# Antibody side chains at the surface of a RelE/ParE toxin

The target is a bacterial type II toxin-antitoxin system RelE/ParE family toxin.

Target sequence: MSYQIIFDKTIRHQIRCLPAHIKTIAKQQIALLSDNPRPQKSKELTGHPNYYRMWLGANHRLVWHIFDDEKAIEIEYVGPK

Starting antibody Fv, numbered sequentially along each chain: VH: QVQLQESGPGLVKPSETLSLTCTVSGFSISSHFWHWVRQAPGKGLEWLGVIFLFGRTYYNTPFTSRLTISVDTSKNQFSLKLSSVTAADTAVYYCARARRRALDHWGQGTLVTVSS VL: EIVLTQSPDFQSVTPKEKVTITCRASQSVQTSLHWYQQKPDQSPKLLIKHASTLESGIPSRFSGSGSGTDFTLTINSLEAEDAATYYCQQGDDLPLTFGQGTKLEIK

Modelled complex:
């Protein structure tokens, strides 16, 4: 069962402002979250239940919030670490 | 049950700093994002700002130079400071929890009057 | 900043009638549009989230519809306790913004 990926205009702006190679990685990783909300490369944020992050290259991160009861993922941050 | 309660002085002198604390019970403050909203007497709702992960904040444009929102996870509290207040800052102040940008829990509100 | 315009500003209605309140956004907010009820001297209460999802504990006479820029809150059979001010709020972009409010009174 696939999760719905949710992001607002703020996140769309963050993605537009990424370096081209990071933008490509970000779009690919975000799309993959729909079928795998907790990939092996991800880590739950300490002290923030159901918030996860992964690195996008050396200097960037993707942060998302999982709502299992709604089958939804909200993208919270895409940008420099 | 998630409960939010605002606390702080109800009267603040002009040019001073308005300071409020929201105490969260029944839920960890770390699991969601926390907002401040105010309502001047007889007026509509005005969104003030939010605190995000890693201490990041976003403040509504009129307040960017005067507003500070902070969190104290050890006390399960978050706070508002609004500097250089005037009579225009007289309002009921609400703290609120957001889930997917809907404000699903609100404090009772506290009236702050700015008067000499 | 996304401006939300509600209509009407004020409405006096008879119990058991159907009430419709509209909210128009200055740009698309997708389905990130939420409705609140505020009774006198009380904090706002979430009624409808994500345009059409009824919040838990809210009576089924309340419903919401719309997407993009045009949204509607409907109260199918108004009850006396529904006298309140109603606000829409968008969550698609920061700053979050509210409509100016619609005051409902009971005749």

All structures and effects on binding here are computed, not measured, and reflect how a structure prediction model judges the interface.

## The heavy-chain loops and their light-chain partners

Trial 1. What happens with heavy Arg99His, heavy Arg101Met and light Glu55Gln?

Result: Predicted affinity decreases sharply, and the starting design remains the parent sequence. In CDR-H3, heavy Arg99 originally forms salt bridges with target Asp69 and Glu70, and heavy Arg101 with target Asp8; light Glu55 has no steady contact. Losing charge pairs is a plausible cause, but the variant cannot be placed reliably on the target.

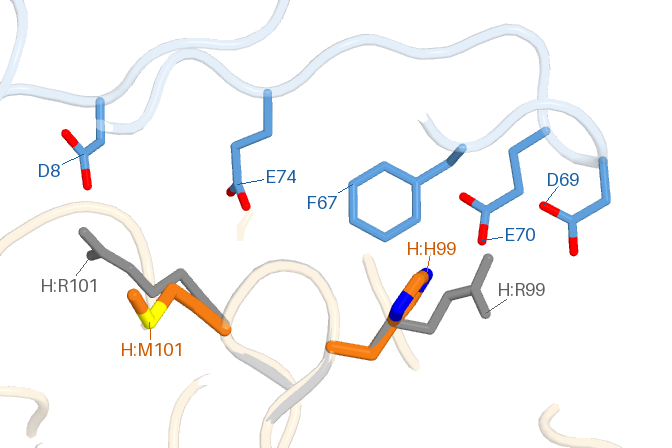
Heavy Arg99His and Arg101Met, overlaid on the earlier pose near target Asp8, Phe67, Asp69, Glu70 and Glu74, with old side chains gray, new ones orange and target residues blue. Dashes in these pictures mark polar contacts in a single prediction; some don't hold up in repeat predictions, and the text doesn't count them.

Trial 2. How do heavy Leu53Ile and light Leu94Phe fare?

Result: Predicted affinity is about the same, and neither swap is kept. Both hydrophobic isomers at heavy 53, in CDR-H2, rest against target His48 and Tyr51. Light 94 only grazes the target, at Thr10 before and Asp8 after.

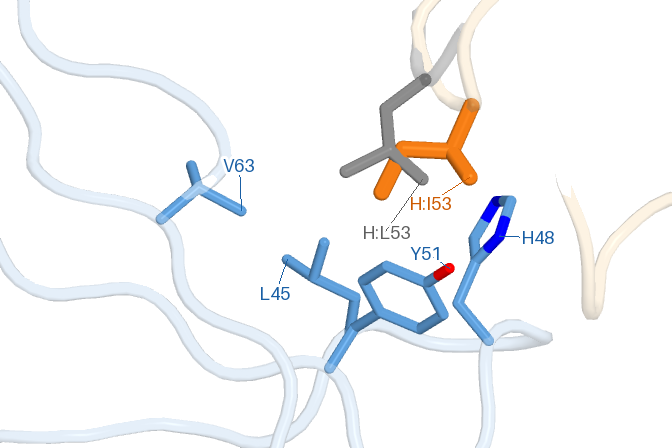
Heavy Leu53Ile beside target Leu45, His48, Tyr51 and Val63.

Trial 3. What does heavy Arg99His do alone?

Result: Predicted affinity holds roughly steady, so the parent sequence stands. Histidine still lies against target Phe67 and trades two salt bridges for packing and a hydrogen bond with target Glu70. This swap alone therefore does not account for trial 1.

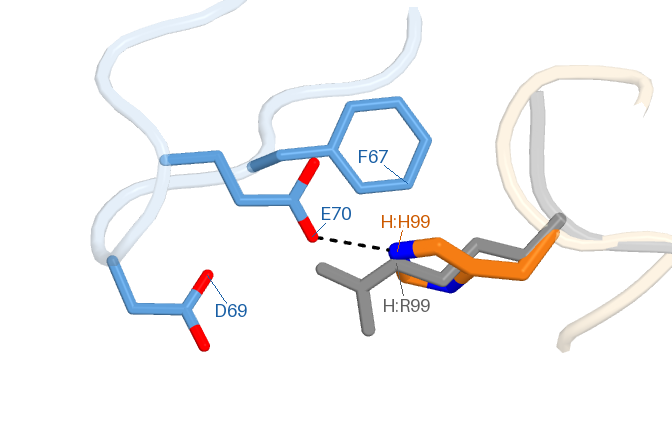
Heavy Arg99His with target Phe67, Asp69 and Glu70.

Trial 4. What follows from heavy Ser31Lys and Arg56Lys?

Result: Predicted affinity decreases, and both are dropped. In the parent sequence, heavy Ser31 has a backbone hydrogen bond with target Tyr51, and heavy Arg56 leans on target Tyr77. The variant has no dependable modelled pose, so the cause is unclear.

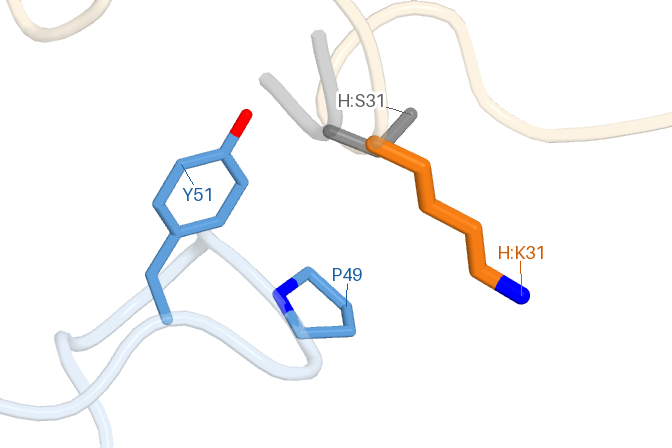
Heavy Ser31Lys near target Pro49 and Tyr51.

## Around the target's acidic residues

Trial 5. What is the effect of heavy Ser30Gly, heavy Phe33Lys and light Asp93Glu?

Result: Predicted affinity increases, and all three enter the parent sequence. In CDR-H1, heavy Phe33 lies against target Tyr51 and Glu76, whereas lysine forms salt bridges with target Glu74 and Glu76 and a hydrogen bond to His65. A positive charge plausibly suits this acidic strand, though no swap is isolated here.

Heavy Gly30 retains the backbone hydrogen bond to target His48. Light Glu93 takes over the salt bridge to target Lys9 from light Asp92.

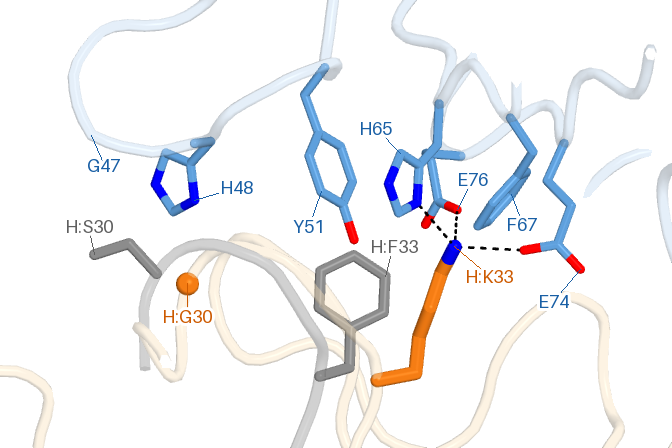
Heavy Phe33Lys and Ser30Gly with target His48, Tyr51, His65, Glu74 and Glu76.

Trial 6. How does the design respond to heavy Arg99His with Arg100Thr?

Result: The pair increases predicted affinity and is carried forward. Both CDR-H3 positions exchange salt bridges for hydrogen bonds, heavy His99 to target Asp69 and heavy Thr100 to target Glu70, while staying against target Phe67. Elsewhere, heavy Arg56 gains a salt bridge with target Asp8, and light Glu93 loses its own. Since histidine alone is neutral in trial 3, the gain may depend on threonine or on the changed background.

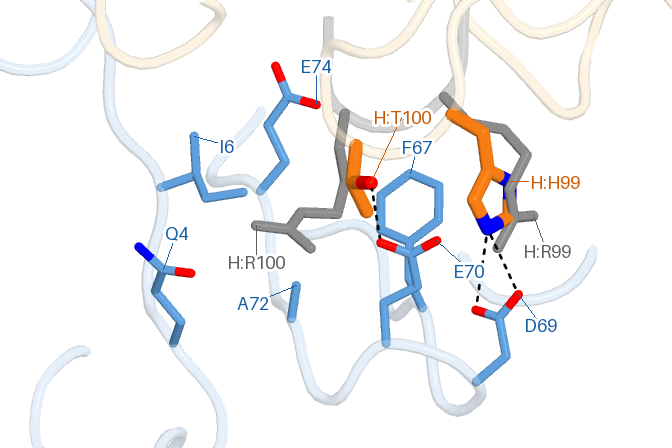
Heavy Arg100Thr and Arg99His among target Gln4, Ile6, Phe67, Asp69, Glu70 and Ala72.

Trial 7. What about heavy Tyr58Glu and Thr100Gln?

Result: Predicted affinity decreases, leaving the parent sequence unchanged. In CDR-H2, heavy Tyr58 only brushes the target; glutamate hydrogen-bonds to target Thr10 but sits near target Asp8, which may repel it. Heavy Gln100 lacks threonine's hydrogen bond to target Glu70, and light Lys49 loses its salt bridge to that residue. Either swap could be responsible.

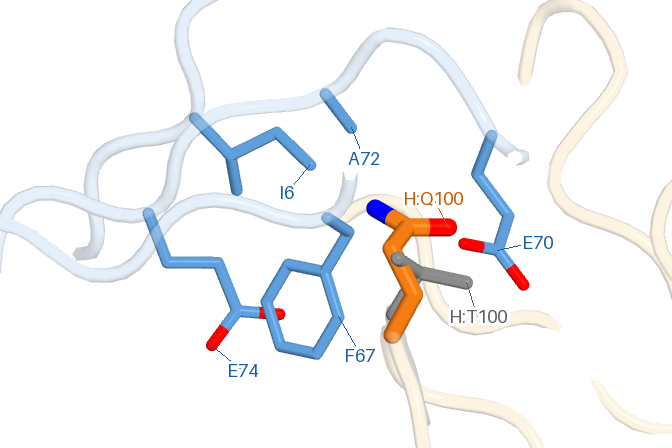
Heavy Thr100Gln beside target Ile6, Phe67, Glu70, Ala72 and Glu74.

Trial 8. Where do heavy Ser31Thr and Tyr58Ala lead?

Result: They decrease predicted affinity and are discarded. Heavy 31 skims target Pro49, Tyr51 and His65 either way. Heavy Ala58 makes no steady contact, and heavy Phe54 leaves target Val63. These small differences do not clearly explain the loss.

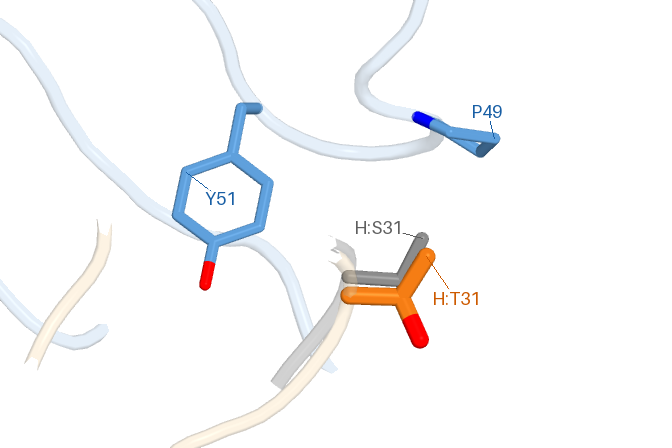
Heavy Ser31Thr near target Pro49 and Tyr51.

Trial 9. What comes of heavy Phe52Tyr and His99Lys?

Result: Predicted affinity decreases, so neither is retained. Heavy Tyr52 hydrogen-bonds to target Glu74, which phenylalanine hardly reaches, and heavy Lys99 replaces a hydrogen bond to target Asp69 with a salt bridge. However, heavy Gly30 loses its bond to target His48, and heavy Phe54 its contact with target Val63. Local gains may come at the expense of fit elsewhere.

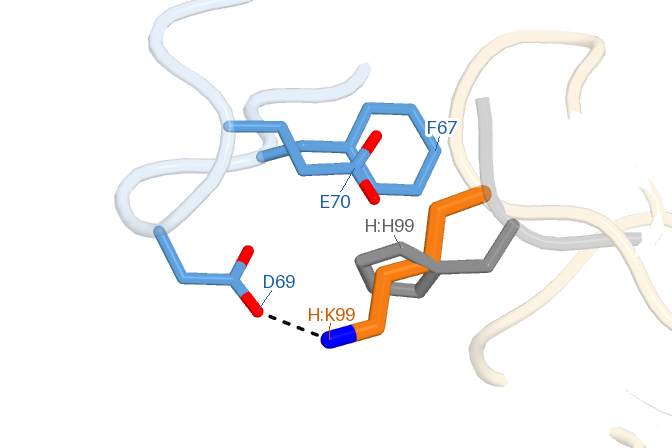
Heavy His99Lys with target Phe67, Asp69 and Glu70.

## CDR-H1, CDR-L1 and CDR-H3

Trial 10. How do heavy Gly30Lys and Lys33His compare with the parent sequence?

Result: There is a large decrease in predicted affinity, and both are rejected. Heavy Lys30 touches target His48 without glycine's backbone hydrogen bond. Heavy His33 offers a hydrogen bond to target Glu76 in place of lysine's salt bridges. Shorter and mostly neutral, histidine probably matches the acidic pair less well, though both swaps may contribute.

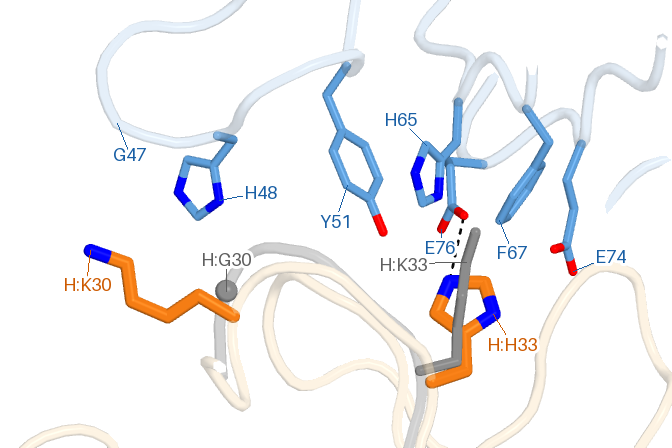
Heavy Lys33His and Gly30Lys with target His48, Tyr51, His65, Glu74 and Glu76.

Trial 11. What does light Gln30Arg do?

Result: Predicted affinity increases, and the swap joins the parent sequence. In CDR-L1, glutamine scarcely reaches target Gln4, while the longer arginine packs against it. No salt bridge appears there, so reach may matter more than charge. Heavy His32 also gains a backbone hydrogen bond to target Tyr51, and heavy Tyr58 settles against target Asp8.

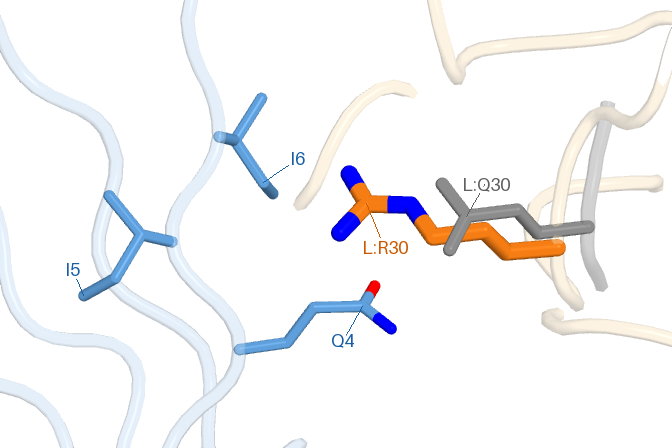
Light Gln30Arg beside target Gln4, Ile5 and Ile6.

Trial 12. What if heavy Lys33Phe and His99Arg restore two starting residues?

Result: Predicted affinity decreases steeply, and the parent sequence stays. Heavy Arg99 regains its salt bridges, but heavy Phe33 covers target Glu74 and Glu76 without balancing their charge. Backbone hydrogen bonds to target Phe7, His48 and Tyr51 also vanish. Because arginine and histidine perform alike at heavy 99 in trial 3, losing the lysine is the likelier cause.

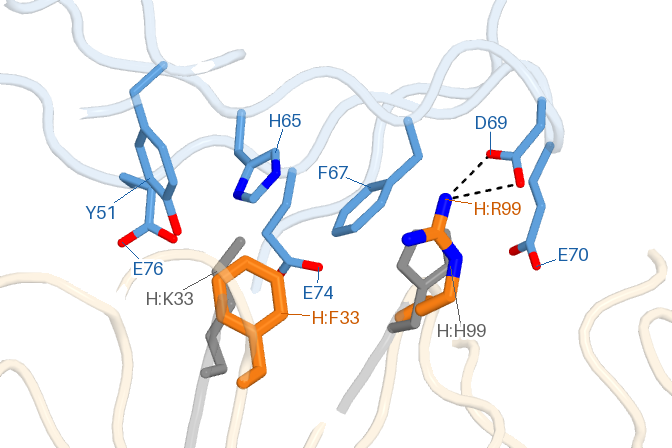
Heavy Lys33Phe and His99Arg with target His65, Phe67, Asp69, Glu70, Glu74 and Glu76.

Trial 13. How does heavy Arg101Met fare alone?

Result: It greatly decreases predicted affinity, so arginine stays. Heavy Arg101 lies along target Ile6, hydrogen-bonds to the backbone of target Phe7 and forms a salt bridge with target Glu74. Methionine merely grazes that glutamate, and its lack of charge and side-chain donors probably explains the loss. The same swap may have contributed in trial 1.

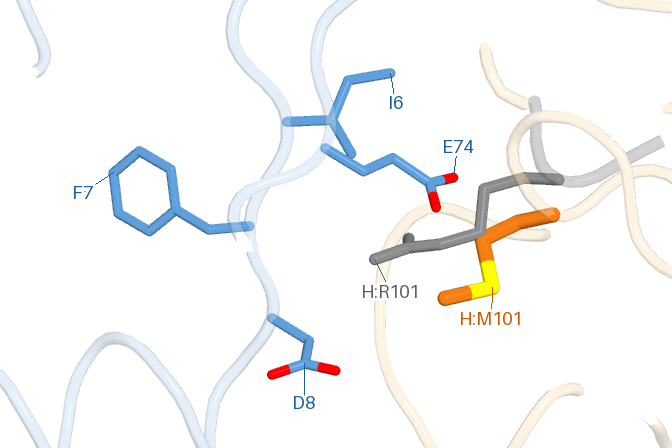
Heavy Arg101Met near target Ile6, Phe7, Asp8 and Glu74.

## CDR-L3 and the neighboring heavy loops

Trial 14. What happens with heavy Leu53Ile, heavy Phe54Leu and light Leu94Ile?

Result: Predicted affinity decreases, and none is adopted. Heavy 53 and light 94 keep their partners, while heavy 54 shifts from target Leu45 to Val63. Heavy His32, Arg56 and Tyr58 lose contacts, although heavy Arg101 gains a salt bridge with target Asp8. Heavy Leu53Ile appears tolerated in trial 2, which makes the missing aromatic ring a plausible but unproven cause.

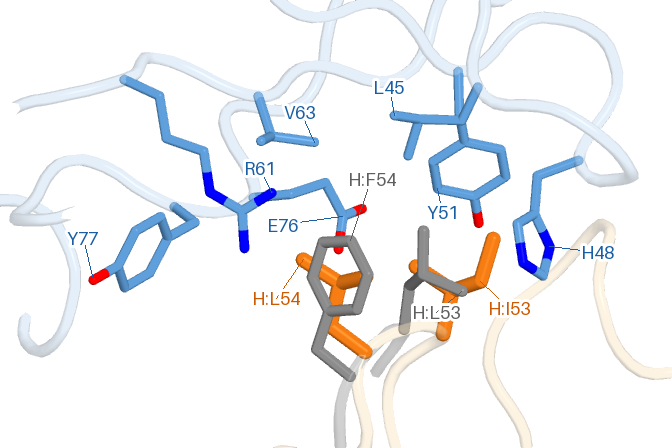
Heavy Leu53Ile and Phe54Leu among target Leu45, His48, Tyr51, Arg61 and Val63.

Trial 15. What is the effect of heavy Ala98Glu with light Glu93Asp?

Result: Predicted affinity decreases by a wide margin, and both are set aside. Light Asp93 preserves the salt bridge to target Arg12 and adds contacts with target Asp8 and Lys9. In CDR-H3, heavy Ala98 has no steady contact, whereas glutamate brings a negative charge near target Glu74. Repulsion is a likely explanation, though the swaps are not tested separately.

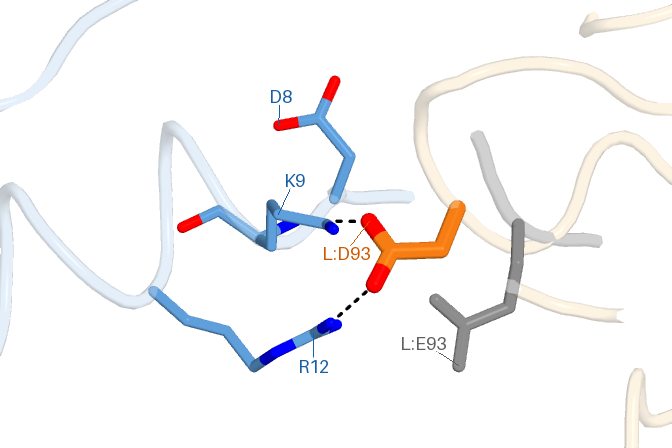
Light Glu93Asp beside target Asp8, Lys9 and Arg12.

## The whole interface

The best design comes from trial 11, with a large increase in predicted affinity over the start and a confidently modelled interface. It carries heavy Ser30Gly, Phe33Lys, Arg99His and Arg100Thr, plus light Gln30Arg and Asp93Glu.

Final sequence: VH: QVQLQESGPGLVKPSETLSLTCTVSGFSIGSHKWHWVRQAPGKGLEWLGVIFLFGRTYYNTPFTSRLTISVDTSKNQFSLKLSSVTAADTAVYYCARAHTRALDHWGQGTLVTVSS VL: EIVLTQSPDFQSVTPKEKVTITCRASQSVRTSLHWYQQKPDQSPKLLIKHASTLESGIPSRFSGSGSGTDFTLTINSLEAEDAATYYCQQGDELPLTFGQGTKLEIK

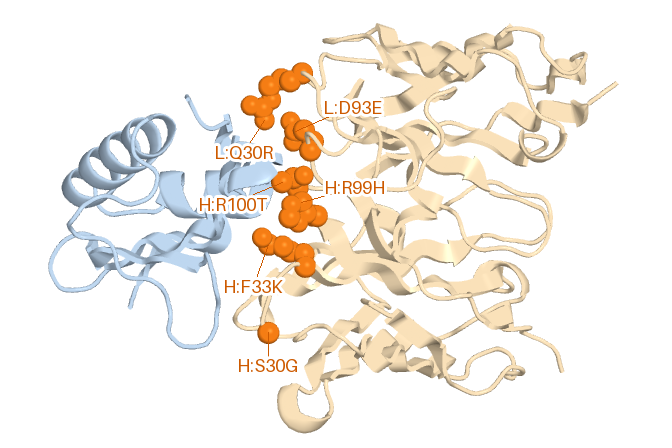
The final complex, with the target pale blue, the binder pale orange and side chains that differ from the start as orange spheres.

The predictions favor long, positive side chains facing the target's acidic strand: arginine at heavy 101 for target Glu74, and lysine at heavy 33 for target Glu74 and Glu76. Near target Phe67, Asp69 and Glu70, they prefer the smaller polar pair of heavy His99 and Thr100 to two arginines. At light 30 they favor arginine, which reaches target Gln4.

Around these positions, the favored design keeps hydrophobic heavy Leu53 and Phe54 against target His48, Tyr51 and Leu45, supported by backbone hydrogen bonds at heavy Gly30 and His32. Heavy Arg56 and Tyr58 meet target Asp8, and light Glu93 pairs with target Arg12.

The predictions argue against removing the charge at heavy 101. On evidence from combined swaps, they also disfavor an uncharged residue at heavy 33, loss of the rings at heavy 54 and 58, and acidic residues at heavy 58 or 98, beside the target's own negative charges.